Researcher: The target is eukaryotic translation initiation factor 5A, a protein that helps ribosomes keep moving. The binder is a 65-residue helical minibinder. The sequences come first.
Target: MPRKTRASKKPAAAEVGDVINISDDFDLGDSGASKTFPLQCSSLRKGGHVMLKGQPCKIVEMSTSQPGKHGHAKVHIVGMDIFSGKKYEDICPSSHSMSVPHVKREDYQVIGVWDEYVNLLDNKGVSRSDVRLPEGELGKEICTRFEADEEIVVTLMTAMDQEMICGLKKLPK
Starting binder: DSIIRILAKIYEYLKKKGMLRIYRELLRYIKKRGIDNYIKNIRKFIRRNLDREFEEFLDAIEKEQ

This is the structural model for those sequences.
Amino acid sequence: MPRKTRASKKPAAAEVGDVINISDDFDLGDSGASKTFPLQCSSLRKGGHVMLKGQPCKIVEMSTSQPGKHGHAKVHIVGMDIFSGKKYEDICPSSHSMSVPHVKREDYQVIGVWDEYVNLLDNKGVSRSDVRLPEGELGKEICTRFEADEEIVVTLMTAMDQEMICGLKKLPK
Amino acid sequence: DSIIRILAKIYEYLKKKGMLRIYRELLRYIKKRGIDNYIKNIRKFIRRNLDREFEEFLDAIEKEQ
């Protein structure tokens, strides 16, 4: 959603980076659902994230070209949706701002497996009962290890009001 | 959600004791009996499988309800 040529108020609302990942819990409130922040296309990096076609994606390929002396540099971005795994692509001028999703990964202990859901416990003693068991091999491994009396830690990924268990960690001793 | 909060506290307690196998047995016991009256079922399991110290722990948790 480009905000054409406004004086930029890029949404950093305060666009002076006072909001820049002040990391610790200052991004609350969703000041109007700011689940993303703007970044120049030229500042994107492979392995980072970007919104493509409305979906939060991990950048898997990037290339830049500059057609001639008078052309503006263009960046070709290929990303994989971090939840669905679908591939998306876009081409944008290098100076153009793109939306970058806030992506959070947190670890939780698994304290129950019930049909298609898991119960998770964080390090502050707060539990959740509404998280789906992931499909495929990851979900099977979680079930197998939980029944084998192993301490299970999973990583929950959240972005754009979506969440998914995306990994299983080796237990610390 | 009340049952999950209680189970989380029991999990942490049994984890400290190195007894997570017992926690999984408790879950299987509760699943078999249904979650209605889960406090009674948890207390019954504790009486049969654990000691008085754990009963006192459960009493403390119940007071928080």
How does the starting design sit?

Modeller: Two binder helices do most of the work. On helix 1, A8, Y11 and E12 pack on the target's L121, Y11 also packs on I111 and hydrogen-bonds to Q109, and K15 reaches Q109 and E151. On helix 2, L20 packs on E151, while the Y23 side chain packs on I111 and hydrogen-bonds to its backbone. R24 packs on F146 and D149, pairs with D149's charge and hydrogen-bonds to the backbones of F146 and E150. L27 packs on W114 and F146, R28 forms a salt bridge with E147, and K31 packs on W114 and hydrogen-bonds to V113's backbone. All of this is computed: the structures are models, and each mutation's effect is inferred from how a structure prediction model rates the interface, not from a measurement.

Researcher: Step 1 is E12→I/K15→R on helix 1. E12 packs on the target's L121; K15 hydrogen-bonds to Q109 and both packs on and salt-bridges E151. Does E12→I/K15→R confer improved recognition of the target?

Modeller: Yes, predicted recognition improves, and the pair becomes the incumbent. I12 still packs on L121, and R15 keeps the Q109 hydrogen bond but not the E151 contacts. Nearby, binder Y11 swaps its hydrogen bond from Q109 to E151, R24 gains a salt bridge with E151, and R28 loses its own with E147. A nonpolar side chain probably suits L121 better than a charged one, though the two mutations can't be separated.

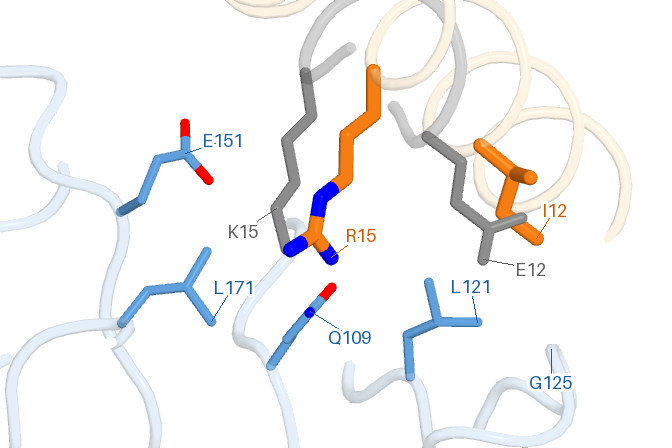
Step 1, E12→I/K15→R, with the old side chains in gray, the new ones in orange and the target's Q109, L121, G125, E151 and L171 in blue. These views use one predicted model apiece and draw its polar contacts as dashes; the text goes by what most predictions agree on, which may be fewer bonds.

Researcher: Step 2 is I12→W. I12 packs on the target's L121. Tighter or looser binding after I12→W?

Modeller: Looser, by a large margin in the prediction, so I12 stays. The model no longer settles on a reliable placement, so there are no new contacts to read. Tryptophan is much bulkier than isoleucine, and the space beside L121 may not admit it.

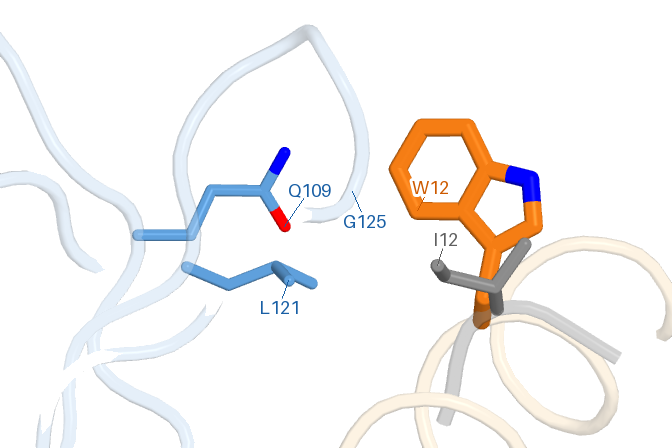
Step 2, I12→W, beside the target's Q109, L121 and G125.

Researcher: Step 3 is A8→L/Y23→F. In the incumbent, A8 makes only light contact with the target's I111, L121 and S127. Y23 packs on I111 and hydrogen-bonds to its backbone. For the A8→L/Y23→F variant, what is the direction of any change in binding to the target?

Modeller: Sharply downward: predicted binding deteriorates, and the incumbent stands. Again the complex has no dependable pose. Phenylalanine lacks tyrosine's hydroxyl and so can't make the I111 hydrogen bond, which may contribute, but A8→L could equally be at fault.

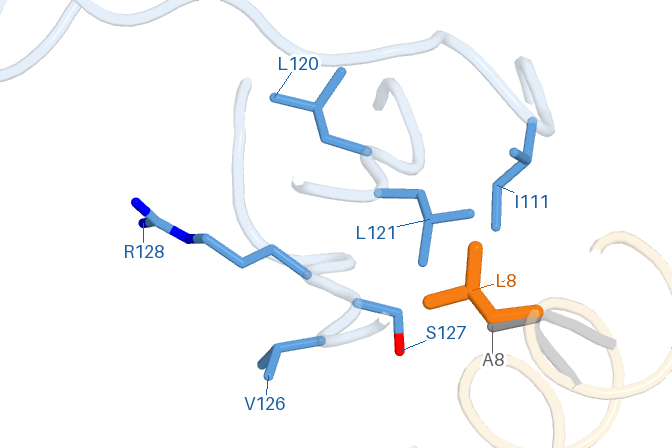
Step 3, showing A8→L laid onto the earlier design's pose, near the target's I111, L120, L121, V126, S127 and R128.

Researcher: Step 4 is R5→Q/R24→V. R5 only grazes the target's S127. R24 packs on F146 and D149, salt-bridges D149 and E151, and hydrogen-bonds to the backbones of F146 and E150. I wonder if you could help me understand the effect of R5→Q/R24→V on how well the binder recognises the target.

Modeller: Predicted recognition suffers badly, and both arginines remain. The modelled interface is too uncertain to give contacts. Valine is much shorter than arginine and may not reach what R24 reaches, but the pair leaves the cause open.

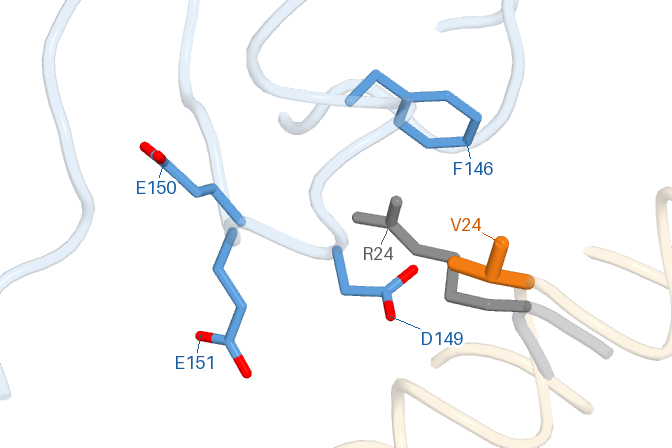
Step 4, showing R24→V near the target's F146, D149, E150 and E151.

Researcher: Step 5 is I4→F/Y11→Q, both on helix 1. I4 packs on the target's W114, N119 and S129. Y11 packs on I111 and L121 and hydrogen-bonds to E151. Following I4→F/Y11→Q, how does the binder compare with the incumbent?

Modeller: It is predicted to bind far worse, so neither mutation is kept. No trustworthy arrangement emerges. Glutamine has no aromatic ring to lay against I111 and L121, a plausible part of the loss, though the larger phenylalanine at position 4 may matter too.

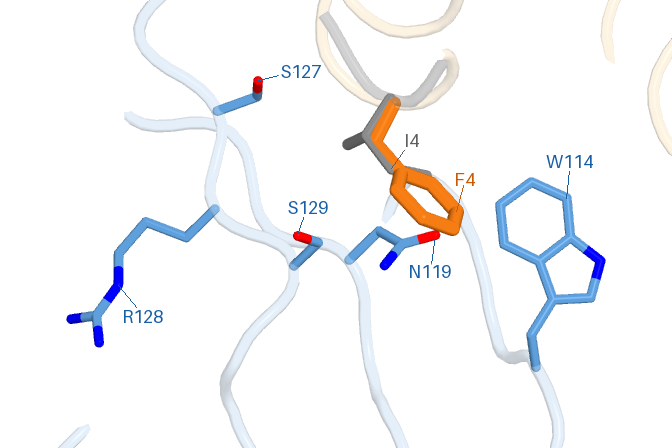
Step 5, showing I4→F laid onto the earlier design's pose, near the target's W114, N119, S127, R128 and S129.

Researcher: Step 6 is L7→E/R15→Q. L7 packs on the target's W114, and R15 hydrogen-bonds to Q109. Does L7→E/R15→Q confer improved recognition of the target?

Modeller: No, predicted recognition worsens greatly, and the incumbent is unchanged. The model can't place this variant with confidence. A charged glutamate is probably a poor replacement for leucine against W114, but R15→Q came along with it, so the blame can't be assigned.

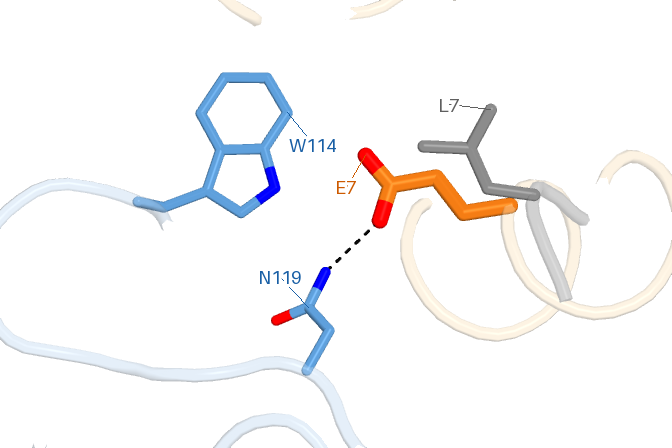
Step 6, showing L7→E near the target's W114 and N119.

Researcher: Step 7 is R24→M, on its own. R24 has the contacts described at step 4: packing, two salt bridges and hydrogen bonds to two backbones. Tighter or looser binding after R24→M?

Modeller: Neither, really; the prediction comes out about the same, and R24 stays. M24 still packs on the target's F146 and D149, but the salt bridges and hydrogen bonds go, as does binder Y11's hydrogen bond to E151. Methionine is long and nonpolar, so the packing it keeps may make up for the lost polar contacts. Losing the arginine's charge therefore can't by itself account for step 4.

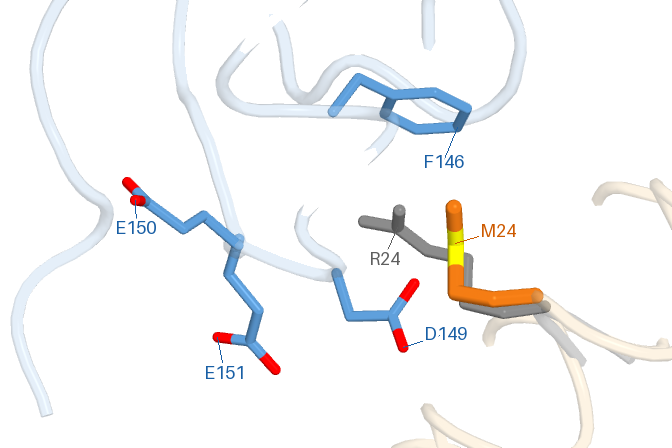
Step 7, R24→M, near the target's F146, D149, E150 and E151.

Researcher: Step 8 is Y11→H. Y11 packs on the target's I111 and L121 and hydrogen-bonds to E151. For the Y11→H variant, what is the direction of any change in binding to the target?

Modeller: Downward: binding is predicted to be worse, though the interface can still be read. The incumbent keeps Y11. H11 packs on I111 and hydrogen-bonds to Q109, but it loses L121 and E151. Histidine's smaller, more polar ring probably covers less of this nonpolar patch.

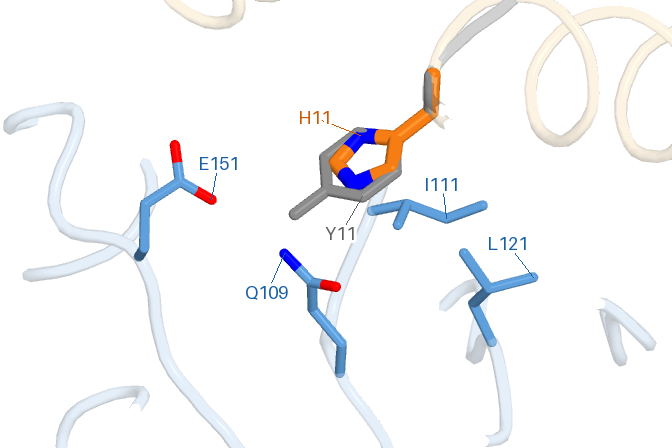
Step 8, Y11→H, near the target's Q109, I111, L121 and E151.

Researcher: Step 9 is L27→I on helix 2. L27 packs on the target's F146. I wonder if you could help me understand the effect of L27→I on how well the binder recognises the target.

Modeller: Predicted recognition suffers heavily, and L27 remains. I27 loses F146 and has only a faint contact with I111. Around it, binder R15 gains a salt bridge with E151, while Y11 loses its hydrogen bond and R24 its salt bridge to that same residue. Leucine and isoleucine are alike in size and polarity, so the difference in shape is the likelier reason.

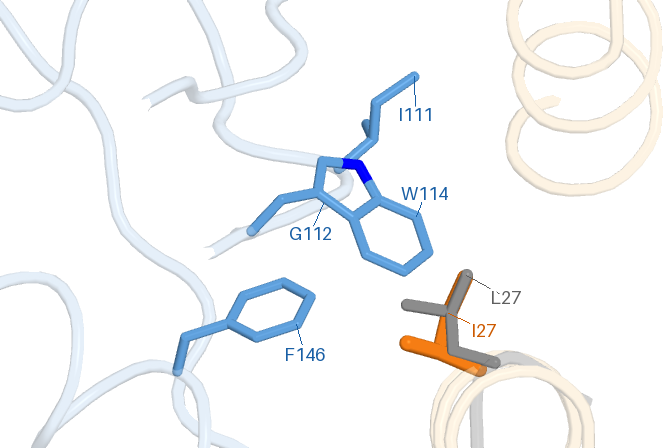
Step 9, L27→I, near the target's I111, G112, W114 and F146.

Researcher: Step 10 is Y23→H/K31→Y. Y23 packs on the target's I111 and hydrogen-bonds to its backbone. K31 packs on W114 and hydrogen-bonds to V113's backbone. Following Y23→H/K31→Y, how does the binder compare with the incumbent?

Modeller: It is predicted to bind far worse, and both original residues stay. The pose is too unsure to show what replaces the old contacts. Tyrosine lacks lysine's positive charge and histidine is smaller than tyrosine; either change could matter, and nothing here separates them.

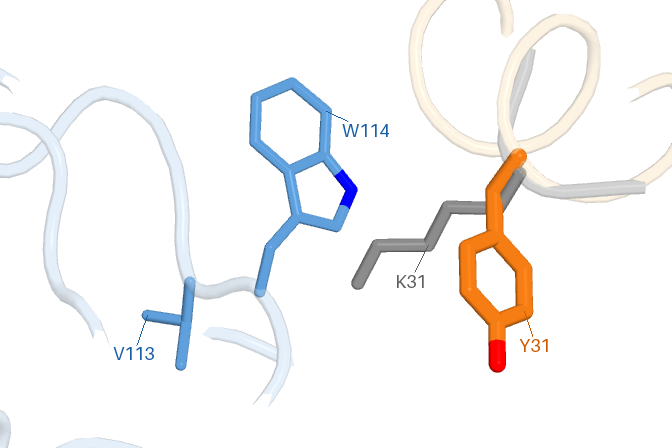
Step 10, showing K31→Y laid onto the earlier design's pose, near the target's V113 and W114.

Researcher: Step 11 is I12→T/K31→E. I12 packs on the target's L121, and K31 has the W114 and V113 contacts just described. Does I12→T/K31→E confer improved recognition of the target?

Modeller: No, predicted recognition worsens, and the incumbent holds. T12 only brushes L121, while E31 still packs on W114 but loses the hydrogen bond to V113's backbone. Elsewhere, binder Y11 now packs on Q109 and loses its hydrogen bond to E151, R15 trades its Q109 hydrogen bond for a salt bridge with E151, and R24 loses its salt bridge there. Threonine is smaller and more polar than isoleucine, which fits the weaker L121 contact, but the pair shares the result.

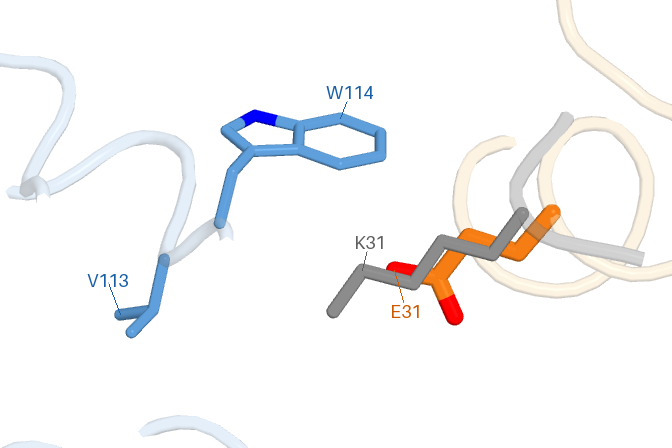
Step 11, showing K31→E near the target's V113 and W114.

Researcher: Step 12 is L20→E/K31→R. L20 packs on the target's E151, and K31 is as before. Tighter or looser binding after L20→E/K31→R?

Modeller: Looser, and by a lot in the prediction, so L20 and K31 stay. No reliable pose survives. Glutamate at position 20 would put a negative charge near the negative E151, a likely source of repulsion, but K31→R can't be cleared.

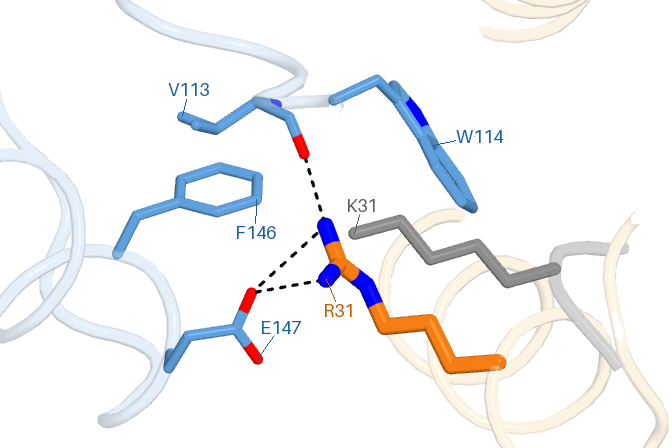
Step 12, showing K31→R near the target's V113, W114, F146 and E147.

Researcher: Step 13 is I3→M/R5→D, near the start of helix 1. I3 has no lasting contact with the target, and R5 only grazes S127. For the I3→M/R5→D variant, what is the direction of any change in binding to the target?

Modeller: Upward: predicted binding improves, and M3 and D5 join the incumbent. M3 now packs on W114, and D5 hydrogen-bonds to S127. Methionine's long, nonpolar side chain suits a tryptophan, but the gain belongs to the pair.

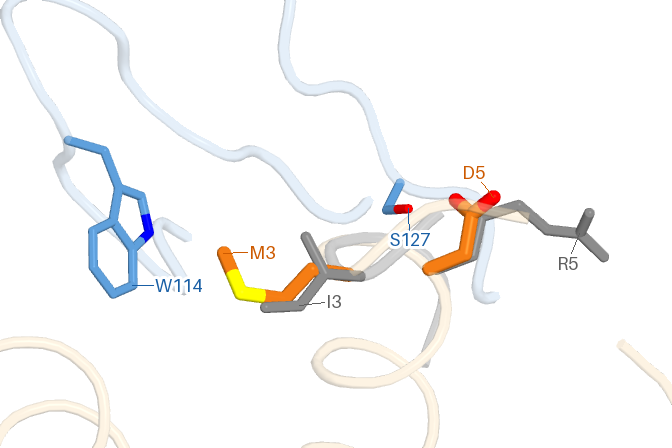
Step 13, I3→M/R5→D, near the target's W114 and S127.

Researcher: Step 14 is I4→V. In the new incumbent, I4 packs on the target's N119 and S129. I wonder if you could help me understand the effect of I4→V on how well the binder recognises the target.

Modeller: Predicted recognition improves, and V4 is carried forward. V4 packs on the same two residues, so the contacts don't explain the gain. Valine is slightly smaller, and a closer fit is possible but no more than a guess.

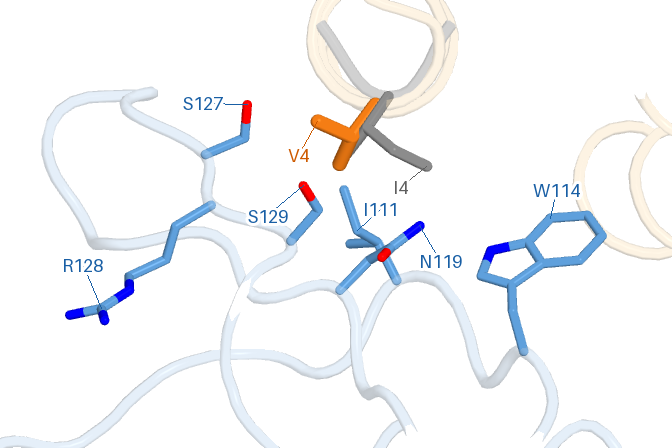
Step 14, I4→V, near the target's I111, W114, N119, S127, R128 and S129.

Researcher: Step 15 is I35→K/E64→S. I35, in a loop, packs on the target's W114. E64, in the last helix, has no steady contact. Following I35→K/E64→S, how does the binder compare with the incumbent?

Modeller: It is predicted to bind comparably, so neither mutation is adopted. K35 still packs on W114 and adds a salt bridge with D115, S64 touches nothing steadily, and binder L27 loses its packing on W114. The new charge pairing may be offset by that loss.

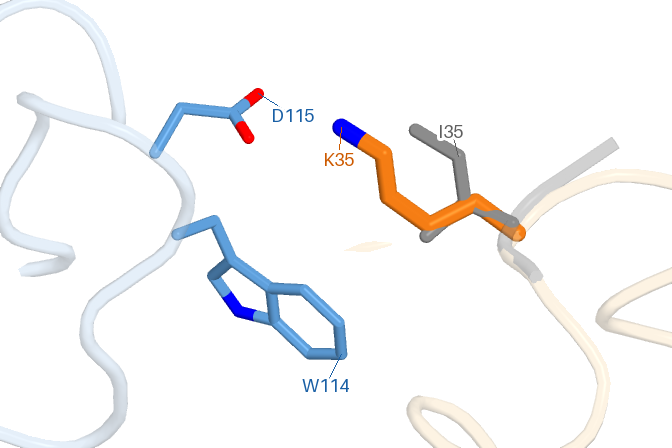
Step 15, showing I35→K near the target's W114 and D115.

Researcher: Step 16 is L20→I/L50→G. L20 packs on the target's E151, and L50, in a loop, has no steady contact. Does L20→I/L50→G confer improved recognition of the target?

Modeller: Yes, predicted recognition improves, and I20 and G50 are kept. I20 packs on E151 as L20 did, and G50 touches nothing. Binder Y11 gains packing on Q109, while I35 loses W114. These contacts don't clearly explain the gain, and the two mutations can't be told apart.

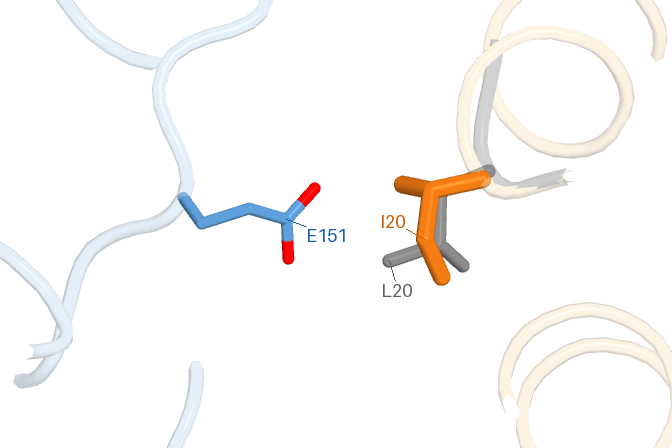
Step 16, showing L20→I near the target's E151.

Researcher: That is the last mutation. Which design stands as the overall best?

Modeller: The incumbent after step 16, which carries I3→M, I4→V, R5→D, E12→I, K15→R, L20→I and L50→G. It is predicted to bind far better than the starting design, with a confidently modelled interface.
Final binder: DSMVDILAKIYIYLRKKGMIRIYRELLRYIKKRGIDNYIKNIRKFIRRNGDREFEEFLDAIEKEQ

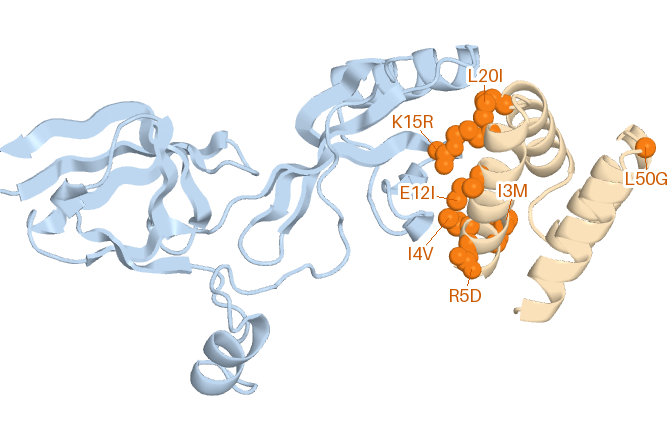
The whole final complex, with the target in pale blue, the binder in pale orange and the side chains that differ from the start as orange spheres.

Researcher: So what does this target want from a binder?

Modeller: The predictions favor a nonpolar core with polar contacts around it. The clearest lessons come from mutations tried alone. Position 27 favors leucine, packed on the target's F146; even isoleucine costs a lot. Position 11 favors tyrosine, which covers I111 and L121 and can hydrogen-bond to Q109 and E151; histidine does worse. Position 12 favors a mid-sized nonpolar residue against L121: tryptophan fares badly, and threonine does worse in a pair. Position 4 favors compact valine over isoleucine, and phenylalanine sits in a losing pair.

Researcher: And the positions with less certain evidence?

Modeller: Position 24 tolerates arginine or methionine, both able to pack on F146 and D149, while valine appears only in a losing pair. Y23 and K31 hydrogen-bond to the backbones of I111 and V113, and every replacement tried there comes in a losing pair, so keeping them is prudent rather than proven. Position 20 seems to want a nonpolar residue, with glutamate beside E151 best avoided. Methionine at 3, aspartate at 5 and arginine at 15 belong to favorable pairs, so their separate worth is unknown. Overall, the predictions favor avoiding oversized side chains beside L121, negative charge near E151 and the loss of nonpolar packing on F146.